Side-chain changes in a minibinder against a cyclic nucleotide-binding domain-containing protein

The target was a cyclic nucleotide-binding domain-containing protein from Gammaproteobacteria.

Target sequence: NIIKTKKPIQKVQTLFKAGHELKSLYAILSGTIKSYTITEQGDEQITGFHLAGDLVGFDAIGTGLHPSFAQALETSMVCEIPFETLDDLSGKMPNMRKQ

Starting binder sequence: QTLEEKIKNLLKALIKFMKRIDIIKKAELSPEERERQYEIIFRELQEEANKALEDNEDDDDEDLELILRIIAKAFYRFIKKVLKELKEQQ

This is the structural model for those sequences.
Amino acid sequence: NIIKTKKPIQKVQTLFKAGHELKSLYAILSGTIKSYTITEQGDEQITGFHLAGDLVGFDAIGTGLHPSFAQALETSMVCEIPFETLDDLSGKMPNMRKQ
Amino acid sequence: QTLEEKIKNLLKALIKFMKRIDIIKKAELSPEERERQYEIIFRELQEEANKALEDNEDDDDEDLELILRIIAKAFYRFIKKVLKELKEQQ
Repeated sequence: NIIKTKKPIQKVQTLFKAGHELKSLYAILSGTIKSYTITEQGDEQITGFHLAGDLVGFDAIGTGLHPSFAQALETSMVCEIPFETLDDLSGKMPNMRKQ
Repeated sequence: QTLEEKIKNLLKALIKFMKRIDIIKKAELSPEERERQYEIIFRELQEEANKALEDNEDDDDEDLELILRIIAKAFYRFIKKVLKELKEQQ
């Protein structure tokens, strides 16, 4: 299956973490996702809220690495779209940088 | 073209265009060349968006149809961003 079916995400679970490699995009079917960065003092700095009808994970497209965390604020349902399936048809991602 | 194929093609197009815009923003281009590059990208975005938003002949998967609408919304937000940047350079 190229596009996975619904995936439940529990409150406080993350879809992705800052600095981690882009693996999937997520379509939000229900619930609420907070995106944020963490300062050197350990404080969260919210960069956005994402609701049903939003797509998250785009922030990693340019670099291949997520600049922020994405965390569920409540039990949520998402559809995970593995980036690997898109890369097979459009070329490799991440760029690997070594080449 | 199936709903799944439309979703994949729209996502690929969006990824390609996001990368091109980032390259153009970072490049040291004359204002004239920057505008020309944005016009090329805008035309290509319009073509892909129109293609992705055509009525589906096979609508037997409500989850995929919802995902397509979510992705189309993201695509339109990207187009608006490009238009805003072009407008601010004039």

All structures and binding effects described here were computed rather than measured.

The first variant carried Glu47Ala, in the binder's second helix, and was predicted to bind better than the starting design. Neither glutamate nor alanine made steady contact with the target, so the contacts did not explain the gain. Alanine favors helices and may have helped the binder's own fold. The change was kept.

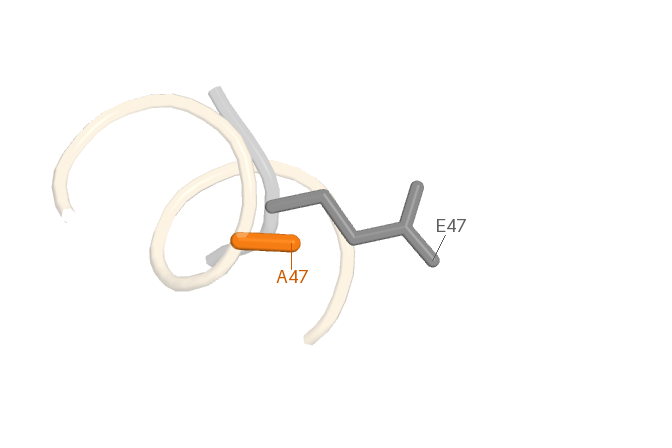
Glu47Ala, with no target residue near enough to draw; close-ups show the old side chain in gray, the new one in orange and target residues in blue. These views use one predicted model apiece and draw its polar contacts as dashes; the text goes by what most predictions agree on, which may be fewer bonds.

Owing to Leu11Lys in the first helix and Asp63Asn in the third, the modelled complex weakened greatly. Leu11 had rested against target Ile81 and Leu86, and Asp63 had formed a salt bridge with target Lys6. The variant could not be placed reliably on the target. Either a charge in a hydrophobic patch or the loss of an ion pair could have been responsible, and both changes were discarded.

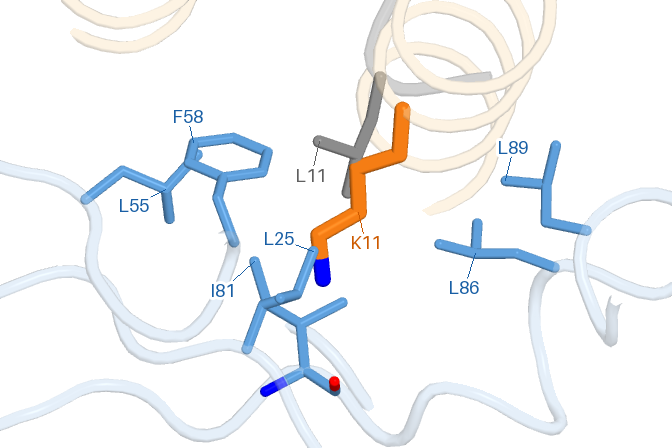
Leu11Lys laid onto the earlier design's pose, with target residues including Leu55, Phe58, Ile81 and Leu86.

Carrying Leu64Met and Lys73Phe, both in the third helix, the binder formed a weaker predicted interaction than the best design so far. Leu64 had lain against target Lys4, and Lys73 had paired with target Asp54. Phenylalanine cannot supply that pairing, but the binding arrangement became uncertain and the effects of the two changes could not be separated. Neither was kept.

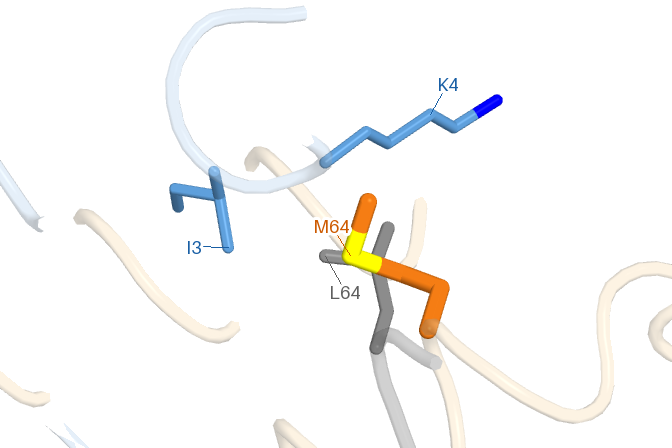
Leu64Met, with target Ile3 and Lys4.

The Lys73Leu variant was computed to be a far worse binder than the best design so far. Leucine removed the positive charge that had met target Asp54, and no dependable binding position emerged. Because this change came alone, it suggested that a hydrophobic side chain was a poor substitute for lysine beside the target's carboxylate.

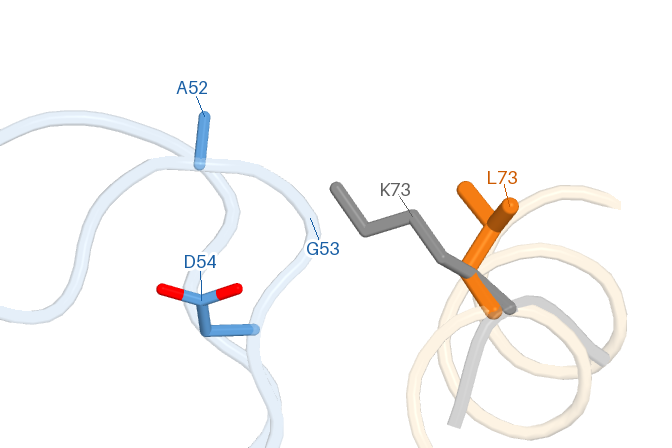
Lys73Leu, with target Ala52, Gly53 and Asp54.

With Asp63Trp in place, the binder fell far below the best design so far in predicted binding. Aspartate had both touched target Lys6 and balanced its charge. Tryptophan is bulky and neutral, so it may have crowded the site as well as removing the salt bridge, although the variant's placement was too doubtful to tell.

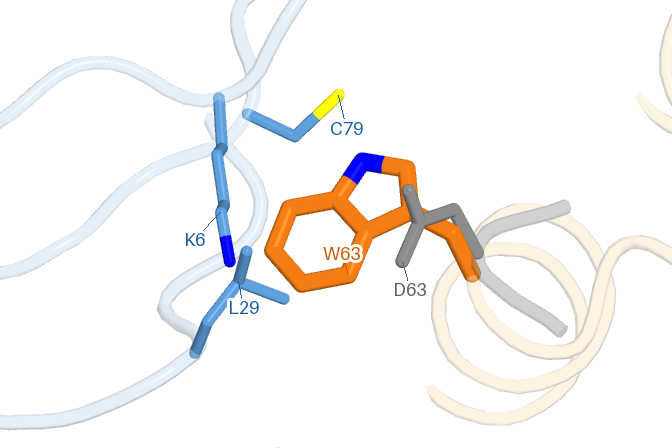
Asp63Trp, with target Lys6, Leu29 and Cys79.

The next change, Lys73His, was also predicted to leave the binder far behind the best design so far. Its position on the target was again unresolved. Histidine is polar, but it is shorter than lysine and mostly uncharged at neutral pH, so it probably could not replace the ion pair with target Asp54.

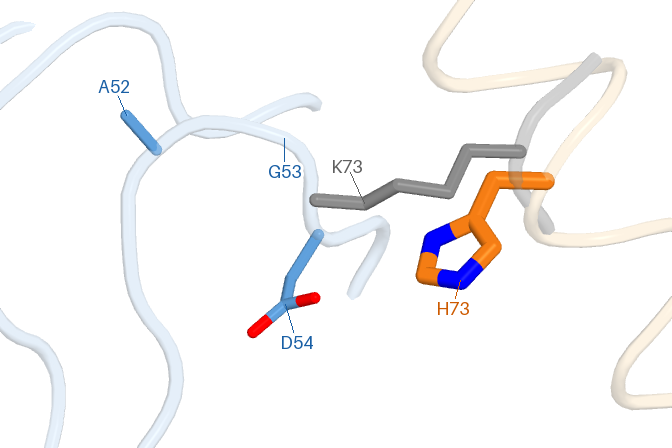
Lys73His, with target Ala52, Gly53 and Asp54.

Given Asp63Arg, the binder was expected to bind the target far worse. The change put a positive side chain where a negative one had paired with target Lys6, and the model settled on no trustworthy arrangement. Repulsion was plausible, but the feature shared by asparagine, tryptophan and arginine here was the missing negative charge. Asp63 was retained.

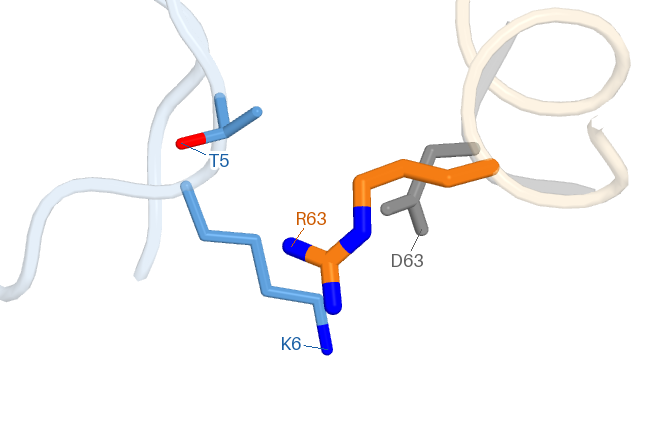
Asp63Arg, with target Thr5 and Lys6.

Owing to Met18Glu in the first helix and Arg77Pro in the third, the predicted complex became much weaker. Met18 had contacted target Phe58, and Arg77 had made a second salt bridge to target Asp54. Glutamate brought a charge toward an aromatic surface, while proline removed the bridging group and tends to disrupt helices. Either could have accounted for the failure to find a reliable fit, and both were dropped.

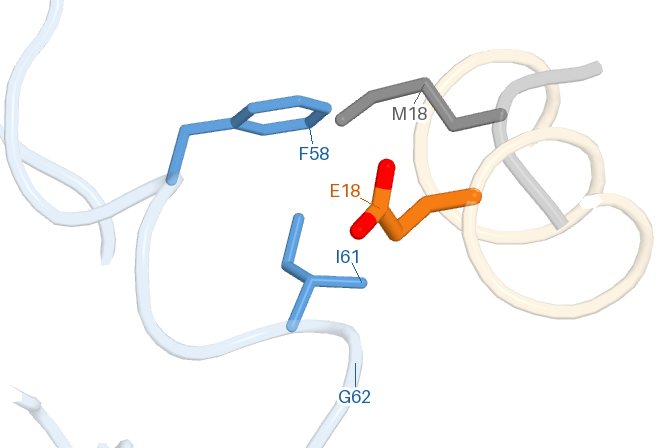
Met18Glu, with target Phe58, Ile61 and Gly62.

Carrying Leu14Gln in the first helix, the binder formed a far stronger predicted interaction than the best design so far. Glutamine lay against target Phe58, as leucine had. Elsewhere, binder Ile70 lost contact with target Asp54 and Leu55, and binder Ala74 with target Phe58, so the contacts offered no clear explanation. A side chain with a nonpolar stem and a polar tip may have suited a partly exposed site. Gln14 was carried forward alongside Ala47.

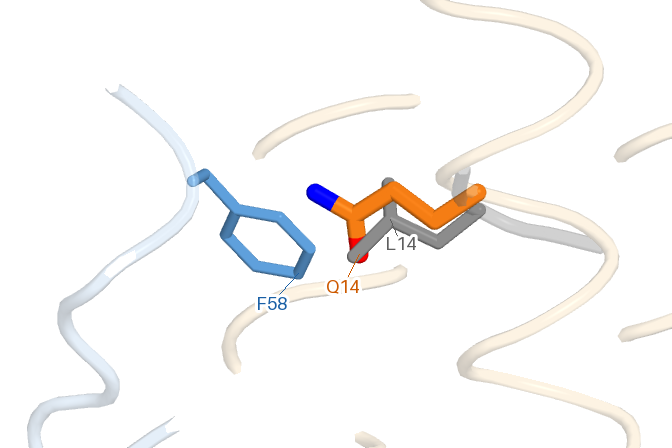
Leu14Gln, with target Phe58.

The Ile67Lys variant was modelled as a far worse binder than the best design so far. Ile67, in the third helix, had sat against target Ile3 and Cys79, whereas the lysine variant had no well-defined position. The likely cause was a charge introduced into a nonpolar contact, close to the target's own Lys4 and Lys6. Isoleucine was retained.

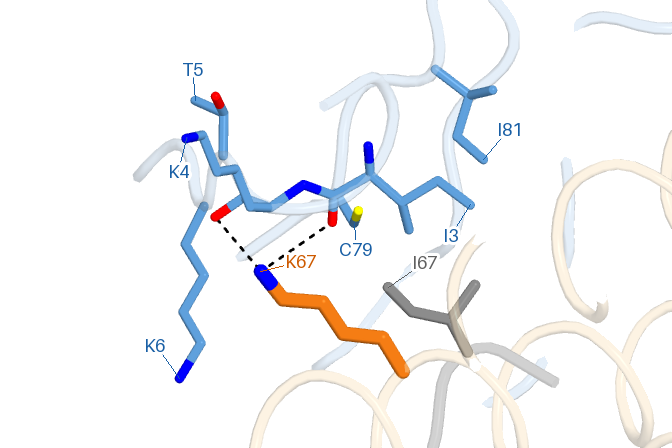
Ile67Lys, with target residues including Ile3, Lys4, Lys6 and Cys79.

With Gln14Met in place, the binder was predicted to underperform the best design so far by a wide margin. Methionine still touched target Phe58. Binder Ile15 gained a contact with target Leu86, and binder Lys19 moved from target Ile61 to Met93, but these shifts did not obviously explain the decline. Both leucine and methionine had now fared worse than glutamine, which suggested that its polar amide mattered.

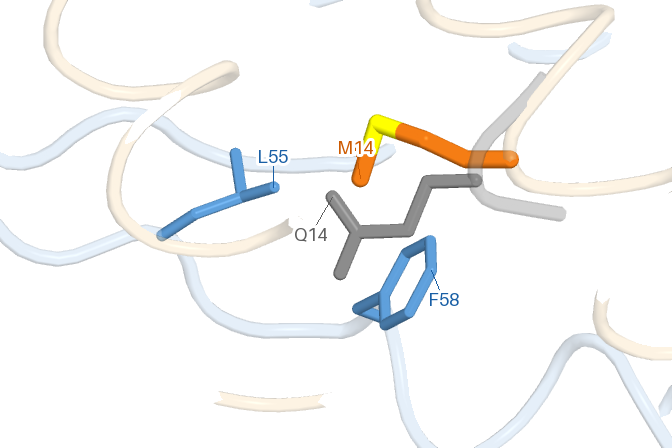
Gln14Met, with target Leu55 and Phe58.

Lys8Phe and Asp22Asn, both in the first helix, together outperformed the best design so far in the prediction. Phe8 contacted target Ile3 and Leu86, as lysine had, but offered them a fully nonpolar ring. Asp22 had made no steady contact, and Asn22 only grazed target Ile61 and Gly62. Binder Ile15 also reached target Leu86, and binder Lys19 gained a salt bridge with target Asp87. Better hydrophobic packing was a plausible contributor, though neither change was tested alone. Both were carried forward.

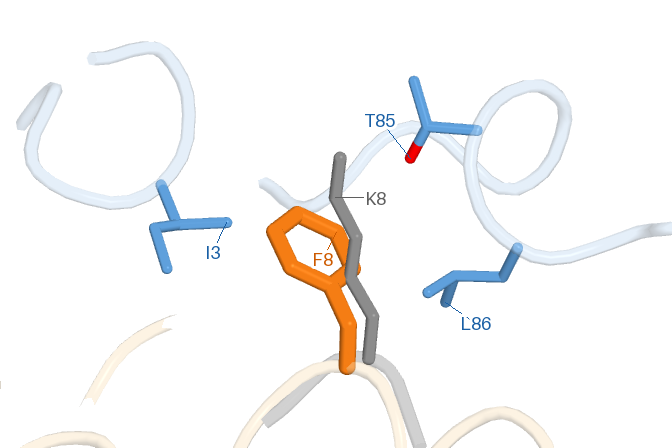
Lys8Phe, with target Ile3, Thr85 and Leu86.

Given Lys73Arg and Val82Thr in the third helix, the binder was expected to bind far worse than the best design so far. Arginine preserved the salt bridge with target Asp54, and neither valine nor threonine steadily touched the target. Binder Phe8 gained a contact with target Thr85, but binder Ile15, Lys19 and Asp63 lost theirs with target Leu86, Asp87 and Lys4, respectively. Keeping the charge had not protected this variant, although the fault could have lain with either change. Both were discarded.

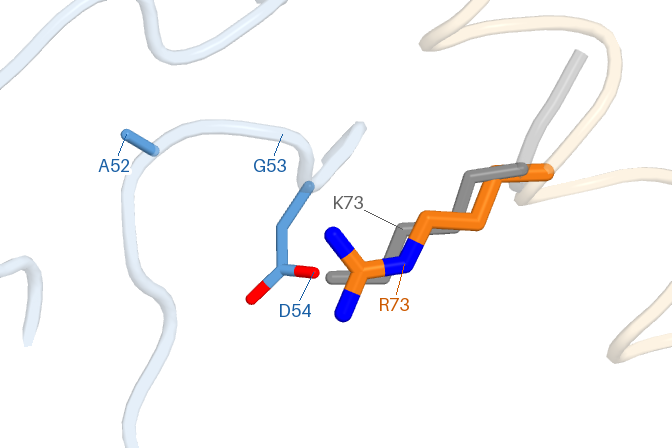
Lys73Arg, with target Ala52, Gly53 and Asp54.

Owing to Lys25Glu in the first helix, the computed complex weakened sharply. Neither side chain made steady contact with the target, yet the binder shifted. Binder Glu4 gained hydrogen bonds to the backbone of target Ile2 and Ile3, and binder Phe8 reached target Ile81. The salt bridges from binder Lys19 to target Asp87 and from binder Asp61 to target Lys4 disappeared, as did the contact of binder Asp63 with that lysine. The charge reversal appeared to act indirectly, and it was not kept.

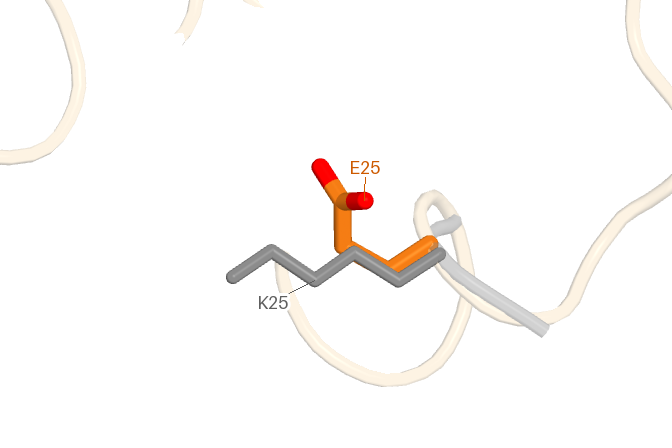
Lys25Glu, with the old binder laid onto the new pose and no target residue near enough to draw.

Carrying Met18Phe, the binder formed a far weaker predicted interaction than the best design so far. Methionine had touched both target Phe58 and Ile61, whereas phenylalanine touched only Ile61. Binder Glu4, Phe8 and Leu11 gained contacts with the target's Ile3 backbone, Thr85 and Phe58, respectively, but the same salt bridges and Asp63 contact were lost as with Lys25Glu. The rigid ring may have fitted less readily than the flexible methionine, which was retained.

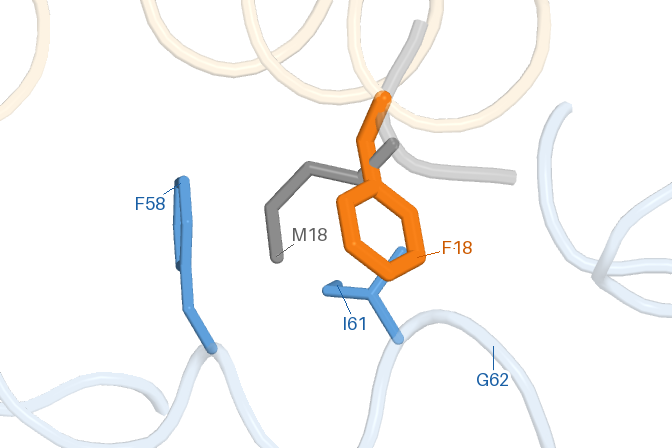
Met18Phe, with target Phe58, Ile61 and Gly62.

The Leu11Glu variant was predicted to be a far worse binder than the best design so far. A carboxylate replaced the leucine that had nestled against target Ile81 and Leu86, and the variant could not be positioned with confidence. Together with the earlier variant containing Leu11Lys, this suggested that the patch accepted neither charge, although only glutamate was tested alone.

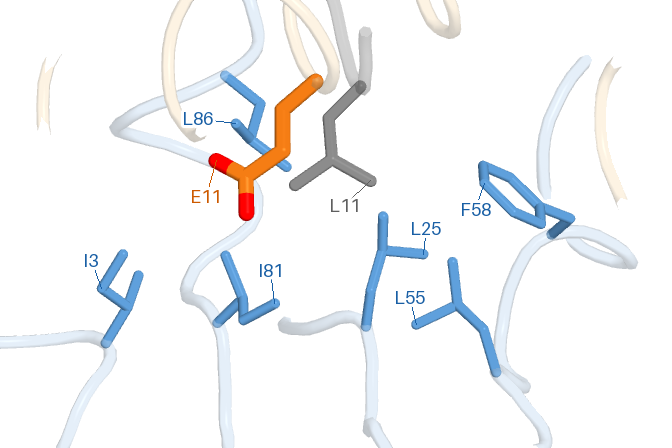
Leu11Glu laid onto the earlier design's pose, with target residues including Leu55, Phe58, Ile81 and Leu86.

The best design overall combined Lys8Phe, Leu14Gln, Asp22Asn and Glu47Ala. It was predicted to bind far better than the starting design, and its interface was modelled with confidence.

Final binder sequence: QTLEEKIFNLLKAQIKFMKRINIIKKAELSPEERERQYEIIFRELQAEANKALEDNEDDDDEDLELILRIIAKAFYRFIKKVLKELKEQQ

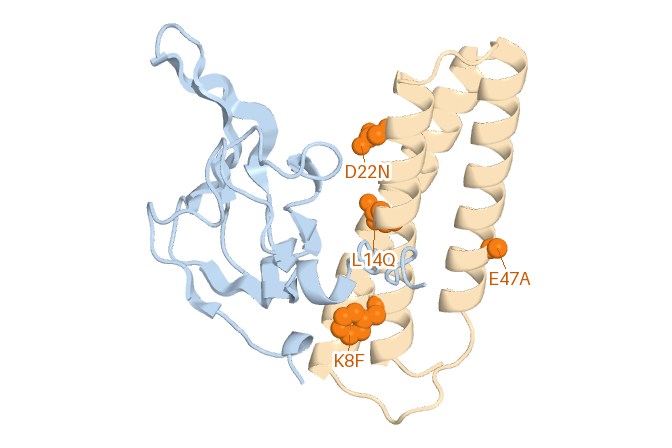
The whole final complex, with the target in pale blue, the binder in pale orange and side chains that differ from the start as orange spheres.

Overall, the predictions favored a hydrophobic interface carried by the binder's first and third helices. In the first, Ile7, Phe8, Leu11 and Ile15 covered target Ile3, Ile81, Phe83 and Leu86, while flexible Met18 spanned target Phe58 and Ile61. Beside target Phe58, binder position 14 did best with polar glutamine. In the third helix, Leu64, Ile70, Ile71 and Ala74 supplied nonpolar contacts around target Ile3, Ala27 and Leu55, and position 67 favored isoleucine over lysine.

The predictions also favored complementary charges: acidic binder Asp61 and Asp63 against target Lys4 and Lys6, basic binder Lys73 and Arg77 against target Asp54, and binder Lys19 against target Asp87. They argued against placing a charge at binder positions 11 or 67, removing the charge at 63 or 73, or using leucine or methionine at 14 or phenylalanine at 18. Binder positions without steady target contact mattered too, with alanine preferred to glutamate at 47 and lysine to glutamate at 25.